Interviewer: What chemical problem does this site pose?

Designer: The target, a PqqD family chaperone of lasso peptide biosynthesis from Streptomyces, presents strands with backbone groups available for hydrogen bonding, beside helices that mix hydrophobic and acidic side chains. A nanobody has to cover both while replacing the water that polar groups lose. All structures here are models, and the outcomes are predicted from them, not measured.

Interviewer: The target sequence is: MRFALPPHVTNTETEHGAVLLNEKTGRYWQANDAGARVLRCLLDGGTAETAAAALRPGDPKAYERALRDVRAMIDGLRDAGLVIS

The starting nanobody, numbered sequentially rather than by an antibody scheme, is: QVQLVETGGGLVQPGGSLRLSCTASGFTFSDYPMYWVRQAPGKGLEWLSGISSSGSRTSYARSVKGRFTISRDNAKNTLYLQMNSLQPDDTAVYFCVKSRRISSRLSGLDYWGQGTQVTVSS

In silico complex, binder last:
Amino acid sequence: MRFALPPHVTNTETEHGAVLLNEKTGRYWQANDAGARVLRCLLDGGTAETAAAALRPGDPKAYERALRDVRAMIDGLRDAGLVIS
Amino acid sequence: QVQLVETGGGLVQPGGSLRLSCTASGFTFSDYPMYWVRQAPGKGLEWLSGISSSGSRTSYARSVKGRFTISRDNAKNTLYLQMNSLQPDDTAVYFCVKSRRISSRLSGLDYWGQGTQVTVSS
């Protein structure tokens, strides 16, 4: 997988998540604690599956929900122009 | 219509303090996390701080942590930023910002007030 931030997008980790800024448009997004963990996993070469597992789901149904949430977040990041994939 | 109105800016000496307020209308304020962002003259936007909808969780940029305190009063639909130990580099227009949910883990910061000017000068 080849998730990366474009050069004009900055990622600032905070105590309770992360903030992404598109420096070309001036628009911001905020990821909560779980979203920041997902983002870090993807930027480190992980997949949607490994990012969902990193959220420590307690059973297969929890894993399926986590995977859907991760995929939705990835789609949101792409639609916002915040990642190269 | 979402409206965010910042007040409390002004001129202050280095080392001084200011408290900014942001009055919100047009949405259920207590349902949304809120943020402060600033823009210094000739510079890009800088995210400063965020607060959860209940106020129980806060976060800060490293440049302001320990000097600035975000808070909210959900009964008054008001967001606050207490700024202490102000320095000339804190001179900027300060904006109150409301999020828009994109997913359970990601929000856009799409609604901005008009901004209030803070000038730190001797």
């Amino acid at each position: 997988m080849r998730f990366a931030l474009p050069p004009h997008v900055t990622n600032t980790e905070t105590e309770h998540g992360a903030v992404l800024l598109n420096e070309k448009t001036g628009r911001y997004w905020q990821a909560n604690d779980a979203g920041a963990r997902v983002l870090r996993c993807l930027l480190d070469g992980g997949t949607a599956e490994t990012a969902a597992a990193a959220l420590r789901p307690g059973d297969p149904k929890a894993y399926e929900r986590a995977l859907r949430d991760v995929r939705a977040m990835i789609d949101g990041l792409r639609d916002a122009g915040l990642v190269i994939s | 219509q979402v409206q965010l109105v910042e007040t409390g800016g002004g001129l202050v000496q280095p080392g001084g303090s200011l408290r900014l307020s942001c009055t919100a209308s047009g949405f259920t304020f207590s349902d949304y996390p809120m943020y402060w962002v600033r823009q210094a003259p000739g510079k890009g936007l800088e995210w400063l701080s965020g607060i959860s909808s209940s106020g129980s969780r806060t976060s800060y940029a490293r440049s302001v942590k320990g000097r600035f305190t975000i808070s909210r009063d959900n009964a008054k639909n008001t967001l606050y930023l207490q700024m202490n130990s102000l320095q000339p580099d804190d001179t900027a227009v300060y904006f109150c910002v409301k999020s828009r949910r994109i997913s359970s883990r990601l929000s856009g910061l799409d609604y901005w007030g008009q901004g209030t000017q803070v000038t730190v000068s001797s």

What happens with aspartate in place of its Ser59 and histidine in place of Ser107?

Designer: Predicted binding is essentially unchanged, so the start remains the working design. In CDR2, Ser59 only grazes the target, whereas aspartate hydrogen-bonds to target Thr14 and the backbone of Glu15 and His16. Repulsion from Glu15, and a lost backbone bond from binder Thr58, may offset that. In CDR3, position 107 keeps its backbone pairing with target Gln30.

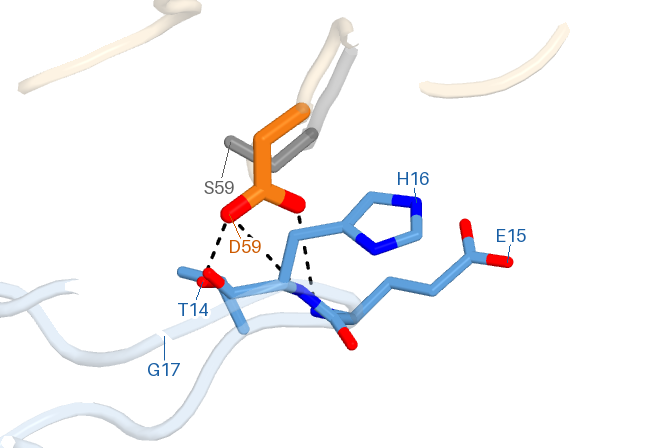
Aspartate (orange) in place of Ser59 (gray), with target Thr14, Glu15 and His16 in blue. Only one of the repeated predictions is pictured each time, with dashes for its possible hydrogen bonds; only those that persist from model to model count as bonds in the text.

Interviewer: And asparagine in place of Thr58, with lysine in place of Leu106?

Designer: Predicted binding is greatly reduced, and no reliable pose emerges. Thr58 makes a backbone bond to target His16, while Leu106 rests against target Gly76 and Leu77. Burying a charge there is a plausible cause, but the substitutions aren't separated.

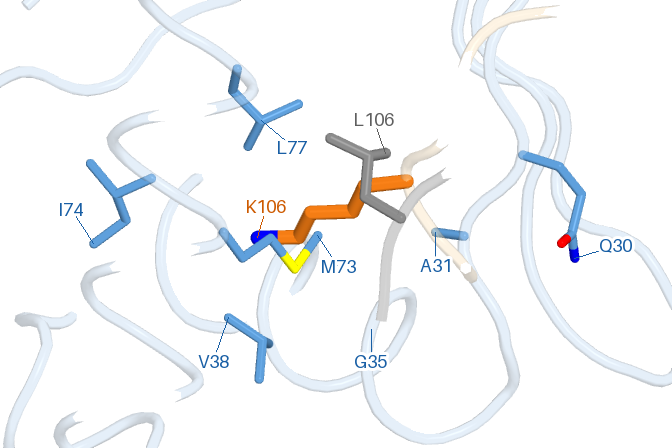
Lysine in place of Leu106, overlaid on the earlier pose, near target Met73 and Leu77.

Interviewer: Alanine in place of Ser59?

Designer: This variant is expected to be a weaker binder. Its pose is uncertain, though losing the hydroxyl may matter beside the polar target residues Thr14, Glu15 and His16.

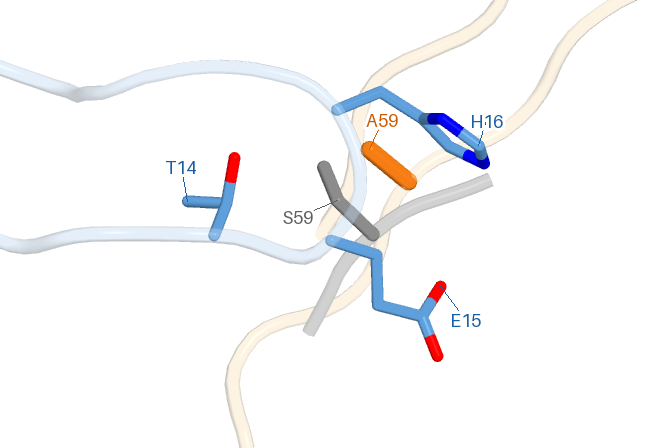
Alanine in place of Ser59, near target Thr14, Glu15 and His16.

Interviewer: In CDR1, what about asparagine in place of Tyr35?

Designer: Predicted binding is reduced. Tyrosine lies against target Gln30 and hydrogen-bonds to it. Asparagine is probably too short to do both, though there is no dependable pose to check.

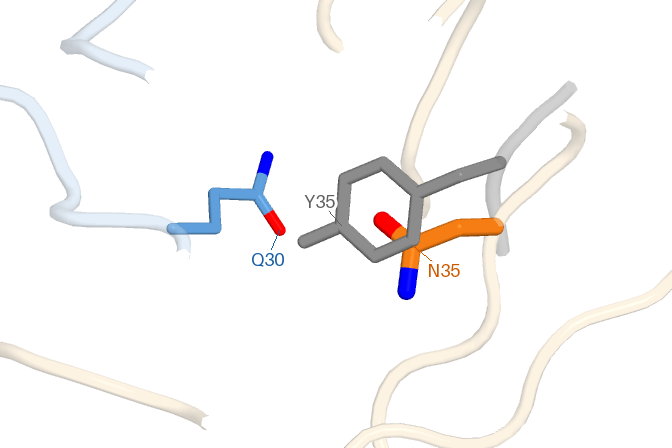
Asparagine in place of Tyr35, near target Gln30.

Interviewer: Tyrosine in place of Arg105?

Designer: Predicted binding is improved, and this becomes the working design. Arginine forms a salt bridge with target Asp69 and contacts Ala34, Gly35 and Met73. Tyrosine gives up the bridge but keeps that packing and the backbone bond to target Asn32, and also reaches Val38, Leu55 and Val70. Filling this hydrophobic pocket between the helices apparently outweighs the charge pair and the backbone bonds lost at binder Glu46 and Thr58.

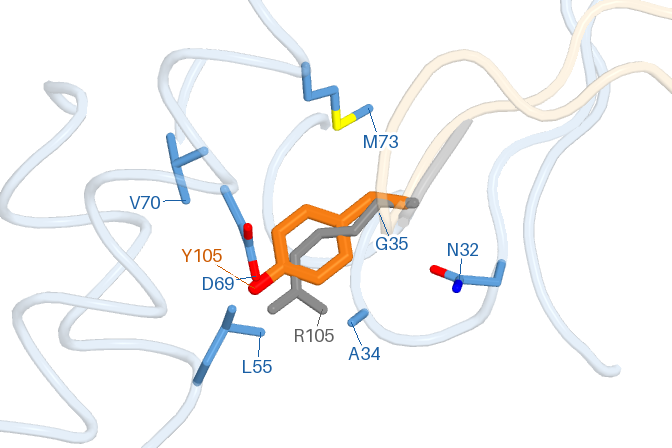
Tyrosine in place of Arg105, among target Leu55, Asp69, Val70 and Met73.

Interviewer: Threonine in place of Arg57, together with aspartate in place of Leu106?

Designer: A much weaker binder is expected, with no trustworthy pose. Arg57 has no stable contact in the working design, but Leu106 touches target Trp29, Gly76 and Leu77. Suspicion again falls on putting charge against a nonpolar surface, although this pair cannot prove it.

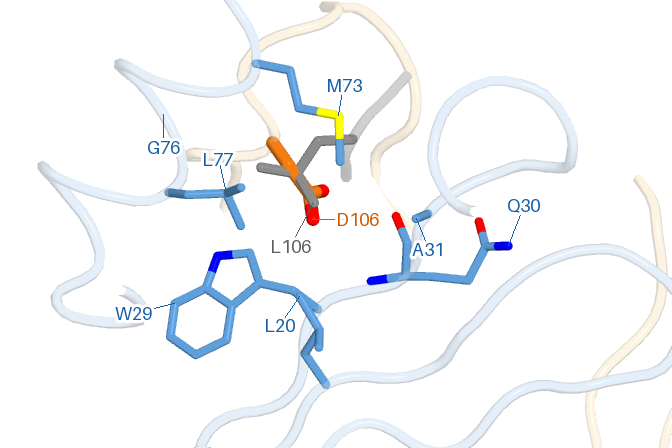
Aspartate in place of Leu106, overlaid on the earlier pose, near target Trp29, Gly76 and Leu77.

Interviewer: Phenylalanine in place of Leu109?

Designer: That reduces predicted binding. Both residues pair with the backbone of target Tyr28 and contact Tyr28 and Gln30, but only leucine touches Trp29. Its branched shape seems to fit this strand better than a flat ring.

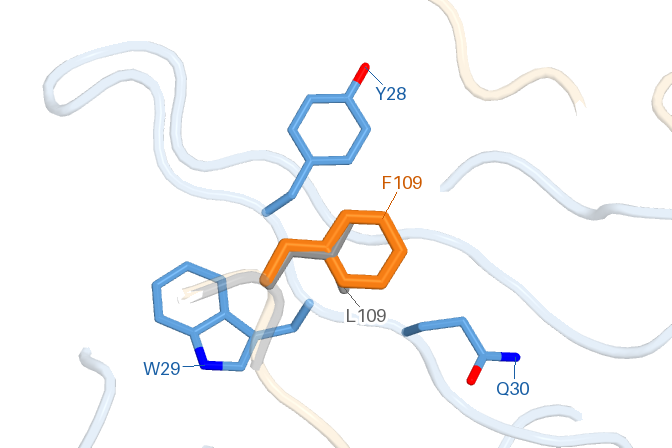
Phenylalanine in place of Leu109, beside target Tyr28, Trp29 and Gln30.

Interviewer: How does alanine in place of Gly108 fare?

Designer: Predicted binding is greatly improved, and alanine joins the working design. Glycine scarcely reaches target Tyr28 and Trp29, whereas the added methyl sits against Trp29. It may also stiffen CDR3 between two residues that pair with the target's backbone.

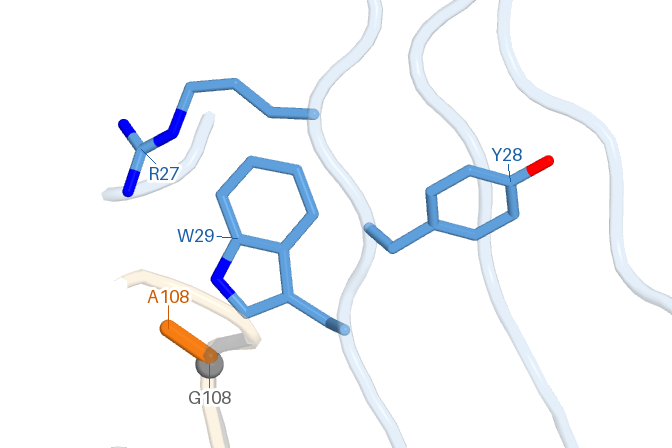
Alanine in place of Gly108, beside target Arg27, Tyr28 and Trp29.

Interviewer: Histidine in place of Thr58?

Designer: Predicted binding is about the same, so threonine stays. Either residue only brushes target Glu15 and His16. Binder Arg57 and Ser59 gain hydrogen bonds to His16, without evident benefit.

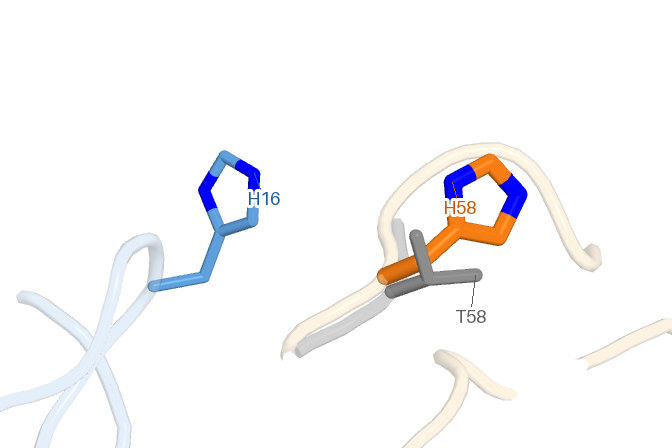
Histidine in place of Thr58, near target His16.

Interviewer: Back in CDR3, phenylalanine in place of Ile102?

Designer: It is expected to bind more weakly. Isoleucine hardly meets target Gly76, while the ring contacts both Gly76 and Trp29. However, binder Ser103 loses target Ala72, and binder Leu106 trades Gly76 for Ala31, suggesting that the ring displaces its neighbours.

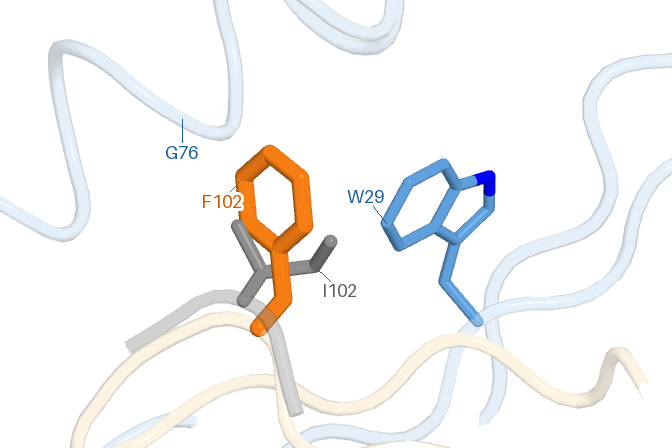
Phenylalanine in place of Ile102, near target Trp29 and Gly76.

Interviewer: What about aspartate in place of Tyr105 and proline in place of Leu109?

Designer: Predicted binding is sharply reduced, and the complex cannot be placed with confidence. Either could be responsible: aspartate would bring negative charge into the pocket beside target Asp69, and proline lacks the amide hydrogen that backbone pairing with target Tyr28 may need.

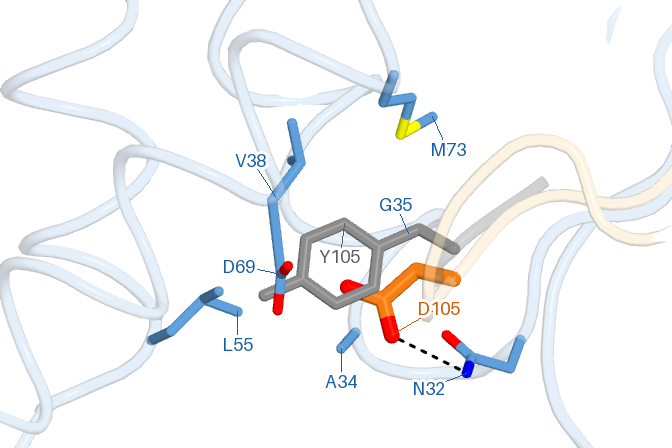
Aspartate in place of Tyr105, among target Val38, Leu55, Asp69 and Met73.

Interviewer: Valine in place of Ile102, with phenylalanine in place of Leu109?

Designer: The pair is expected to make a weaker binder. Valine, like isoleucine, makes only glancing contact. Phenylalanine exchanges target Trp29 for Gln30, consistent with its loss of Trp29 when introduced alone.

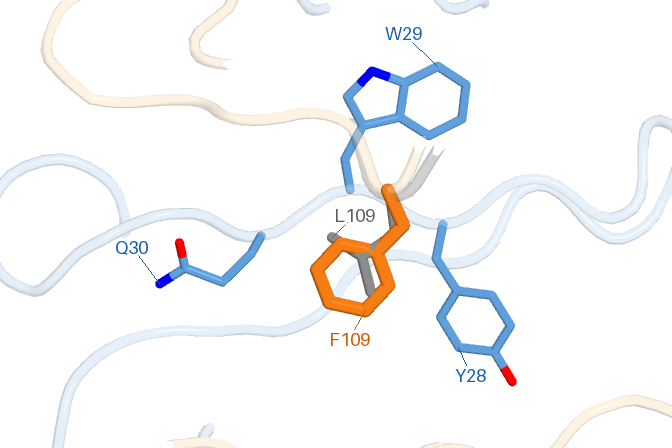
Phenylalanine in place of Leu109, with target Tyr28, Trp29 and Gln30.

Interviewer: And tyrosine in place of Leu109?

Designer: Predicted binding is reduced. Tyrosine adds a hydrogen bond to target Gln30 but gives up Trp29. Binder Trp47 also loses its hold on target Tyr28, and binder Arg57 its salt bridge with target Asp33, so the larger side chain may shift the interface.

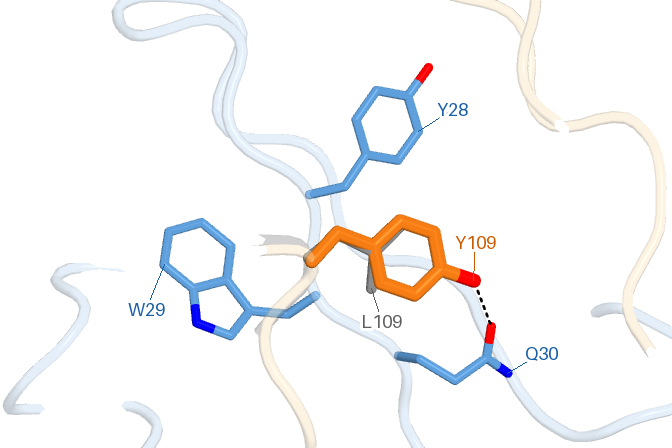
Tyrosine in place of Leu109, beside target Tyr28, Trp29 and Gln30.

Interviewer: Asparagine in place of Ser59, plus tyrosine in place of Ser107?

Designer: This is expected to be a much stronger binder, and both are carried forward. Where serine made little contact, Asn59 packs against target Thr14 and His16 and hydrogen-bonds to Thr14 and the backbone of Glu15 and His16. That is the network aspartate makes, without the charge conflict. Tyr107 retains the backbone bond to target Gln30, and binder Leu106 gains target Ala31. The contacts point toward asparagine, but neither substitution is isolated.

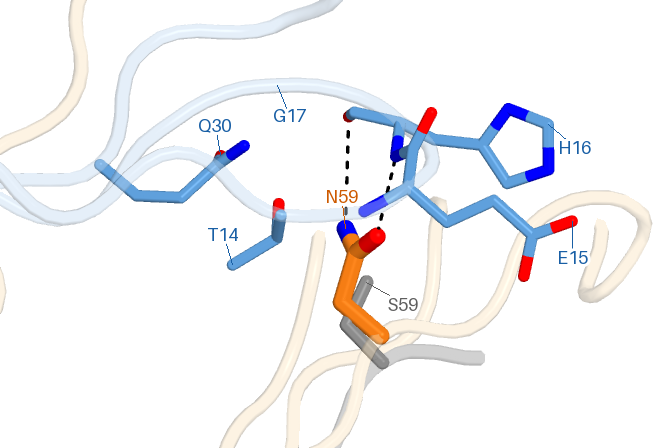
Asparagine in place of Ser59, with target Thr14, Glu15 and His16.

Interviewer: Glutamine in place of Leu109?

Designer: Predicted binding is reduced. Glutamine still touches target Tyr28 but loses the backbone bond to it and the packing against Trp29, probably being too polar for this aromatic surface. The links from binder Tyr35 to target Gln30 and binder Asp110 to target Arg27 also disappear.

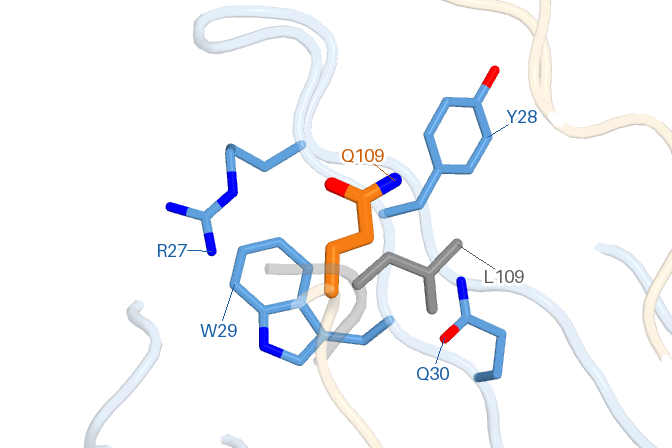
Glutamine in place of Leu109, beside target Arg27, Tyr28 and Trp29.

Interviewer: What does leucine in place of Tyr35 do?

Designer: It greatly reduces predicted binding. Leucine's side chain cannot hydrogen-bond to target Gln30 and hardly reaches it. The binder's framework residues Leu45 and Trp47 also lose backbone bonds to target Tyr28. Taken with the asparagine variant, this suggests that both reach and hydrogen bonding matter here.

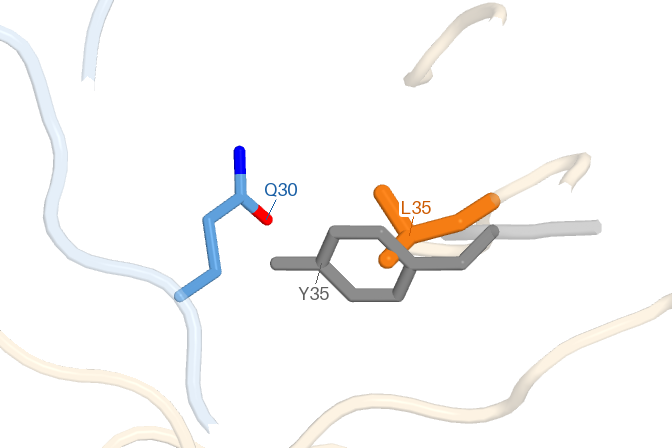
Leucine in place of Tyr35, near target Gln30.

Interviewer: Asparagine in place of Arg100?

Designer: A weaker binder is expected. Arg100 in CDR3 sits near target Arg27, and asparagine removes that like-charge pairing while making no lasting contact itself. Binder Trp47 loses its packing against target Thr14, but the contacts don't clearly explain the result.

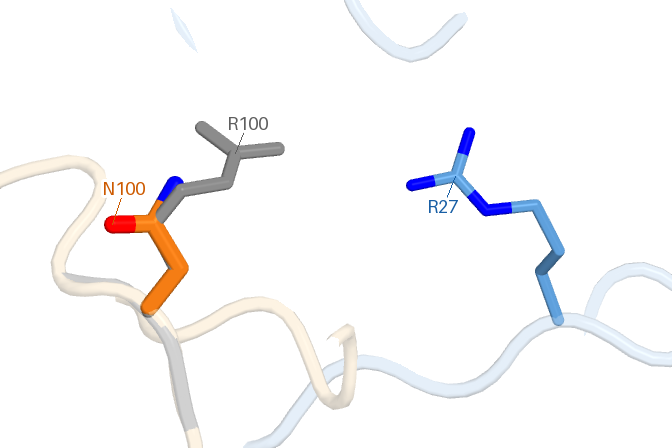
Asparagine in place of Arg100, near target Arg27.

Interviewer: Which design ranks highest overall?

Designer: The one carrying Asn59, Tyr105, Tyr107 and Ala108. Its predicted binding is greatly improved over the start, and its interface is modelled confidently.

Its sequence is: QVQLVETGGGLVQPGGSLRLSCTASGFTFSDYPMYWVRQAPGKGLEWLSGISSSGSRTNYARSVKGRFTISRDNAKNTLYLQMNSLQPDDTAVYFCVKSRRISSYLYALDYWGQGTQVTVSS

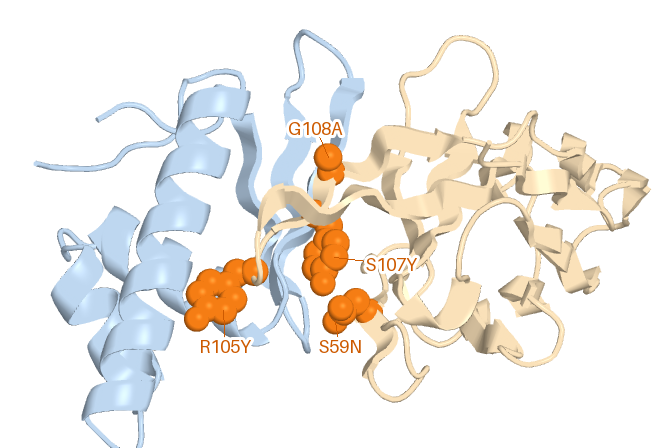
The final complex, with the target pale blue, the binder pale orange and side chains that differ from the start as orange spheres.

Interviewer: So what does this target want from a binder?

Designer: The predictions favor a CDR3 whose backbone pairs with target Tyr28, Gln30 and Asn32, supported by well-fitted side chains: tyrosine at 105 in the helical pocket, leucine at 106 against target Leu77, and alanine at 108 and leucine at 109 against target Trp29. They also favor tyrosine at 35 reaching target Gln30, keeping Arg100, and a neutral hydrogen-bonding asparagine at 59, seen only alongside Tyr107.

They disfavor aromatic or polar replacements at 109, a bulky ring at 102, shorter side chains at 35 and, judging from paired substitutions, charge at 106 or an acid at 105. In these models, a new contact is worth most when it leaves its neighbours' packing intact.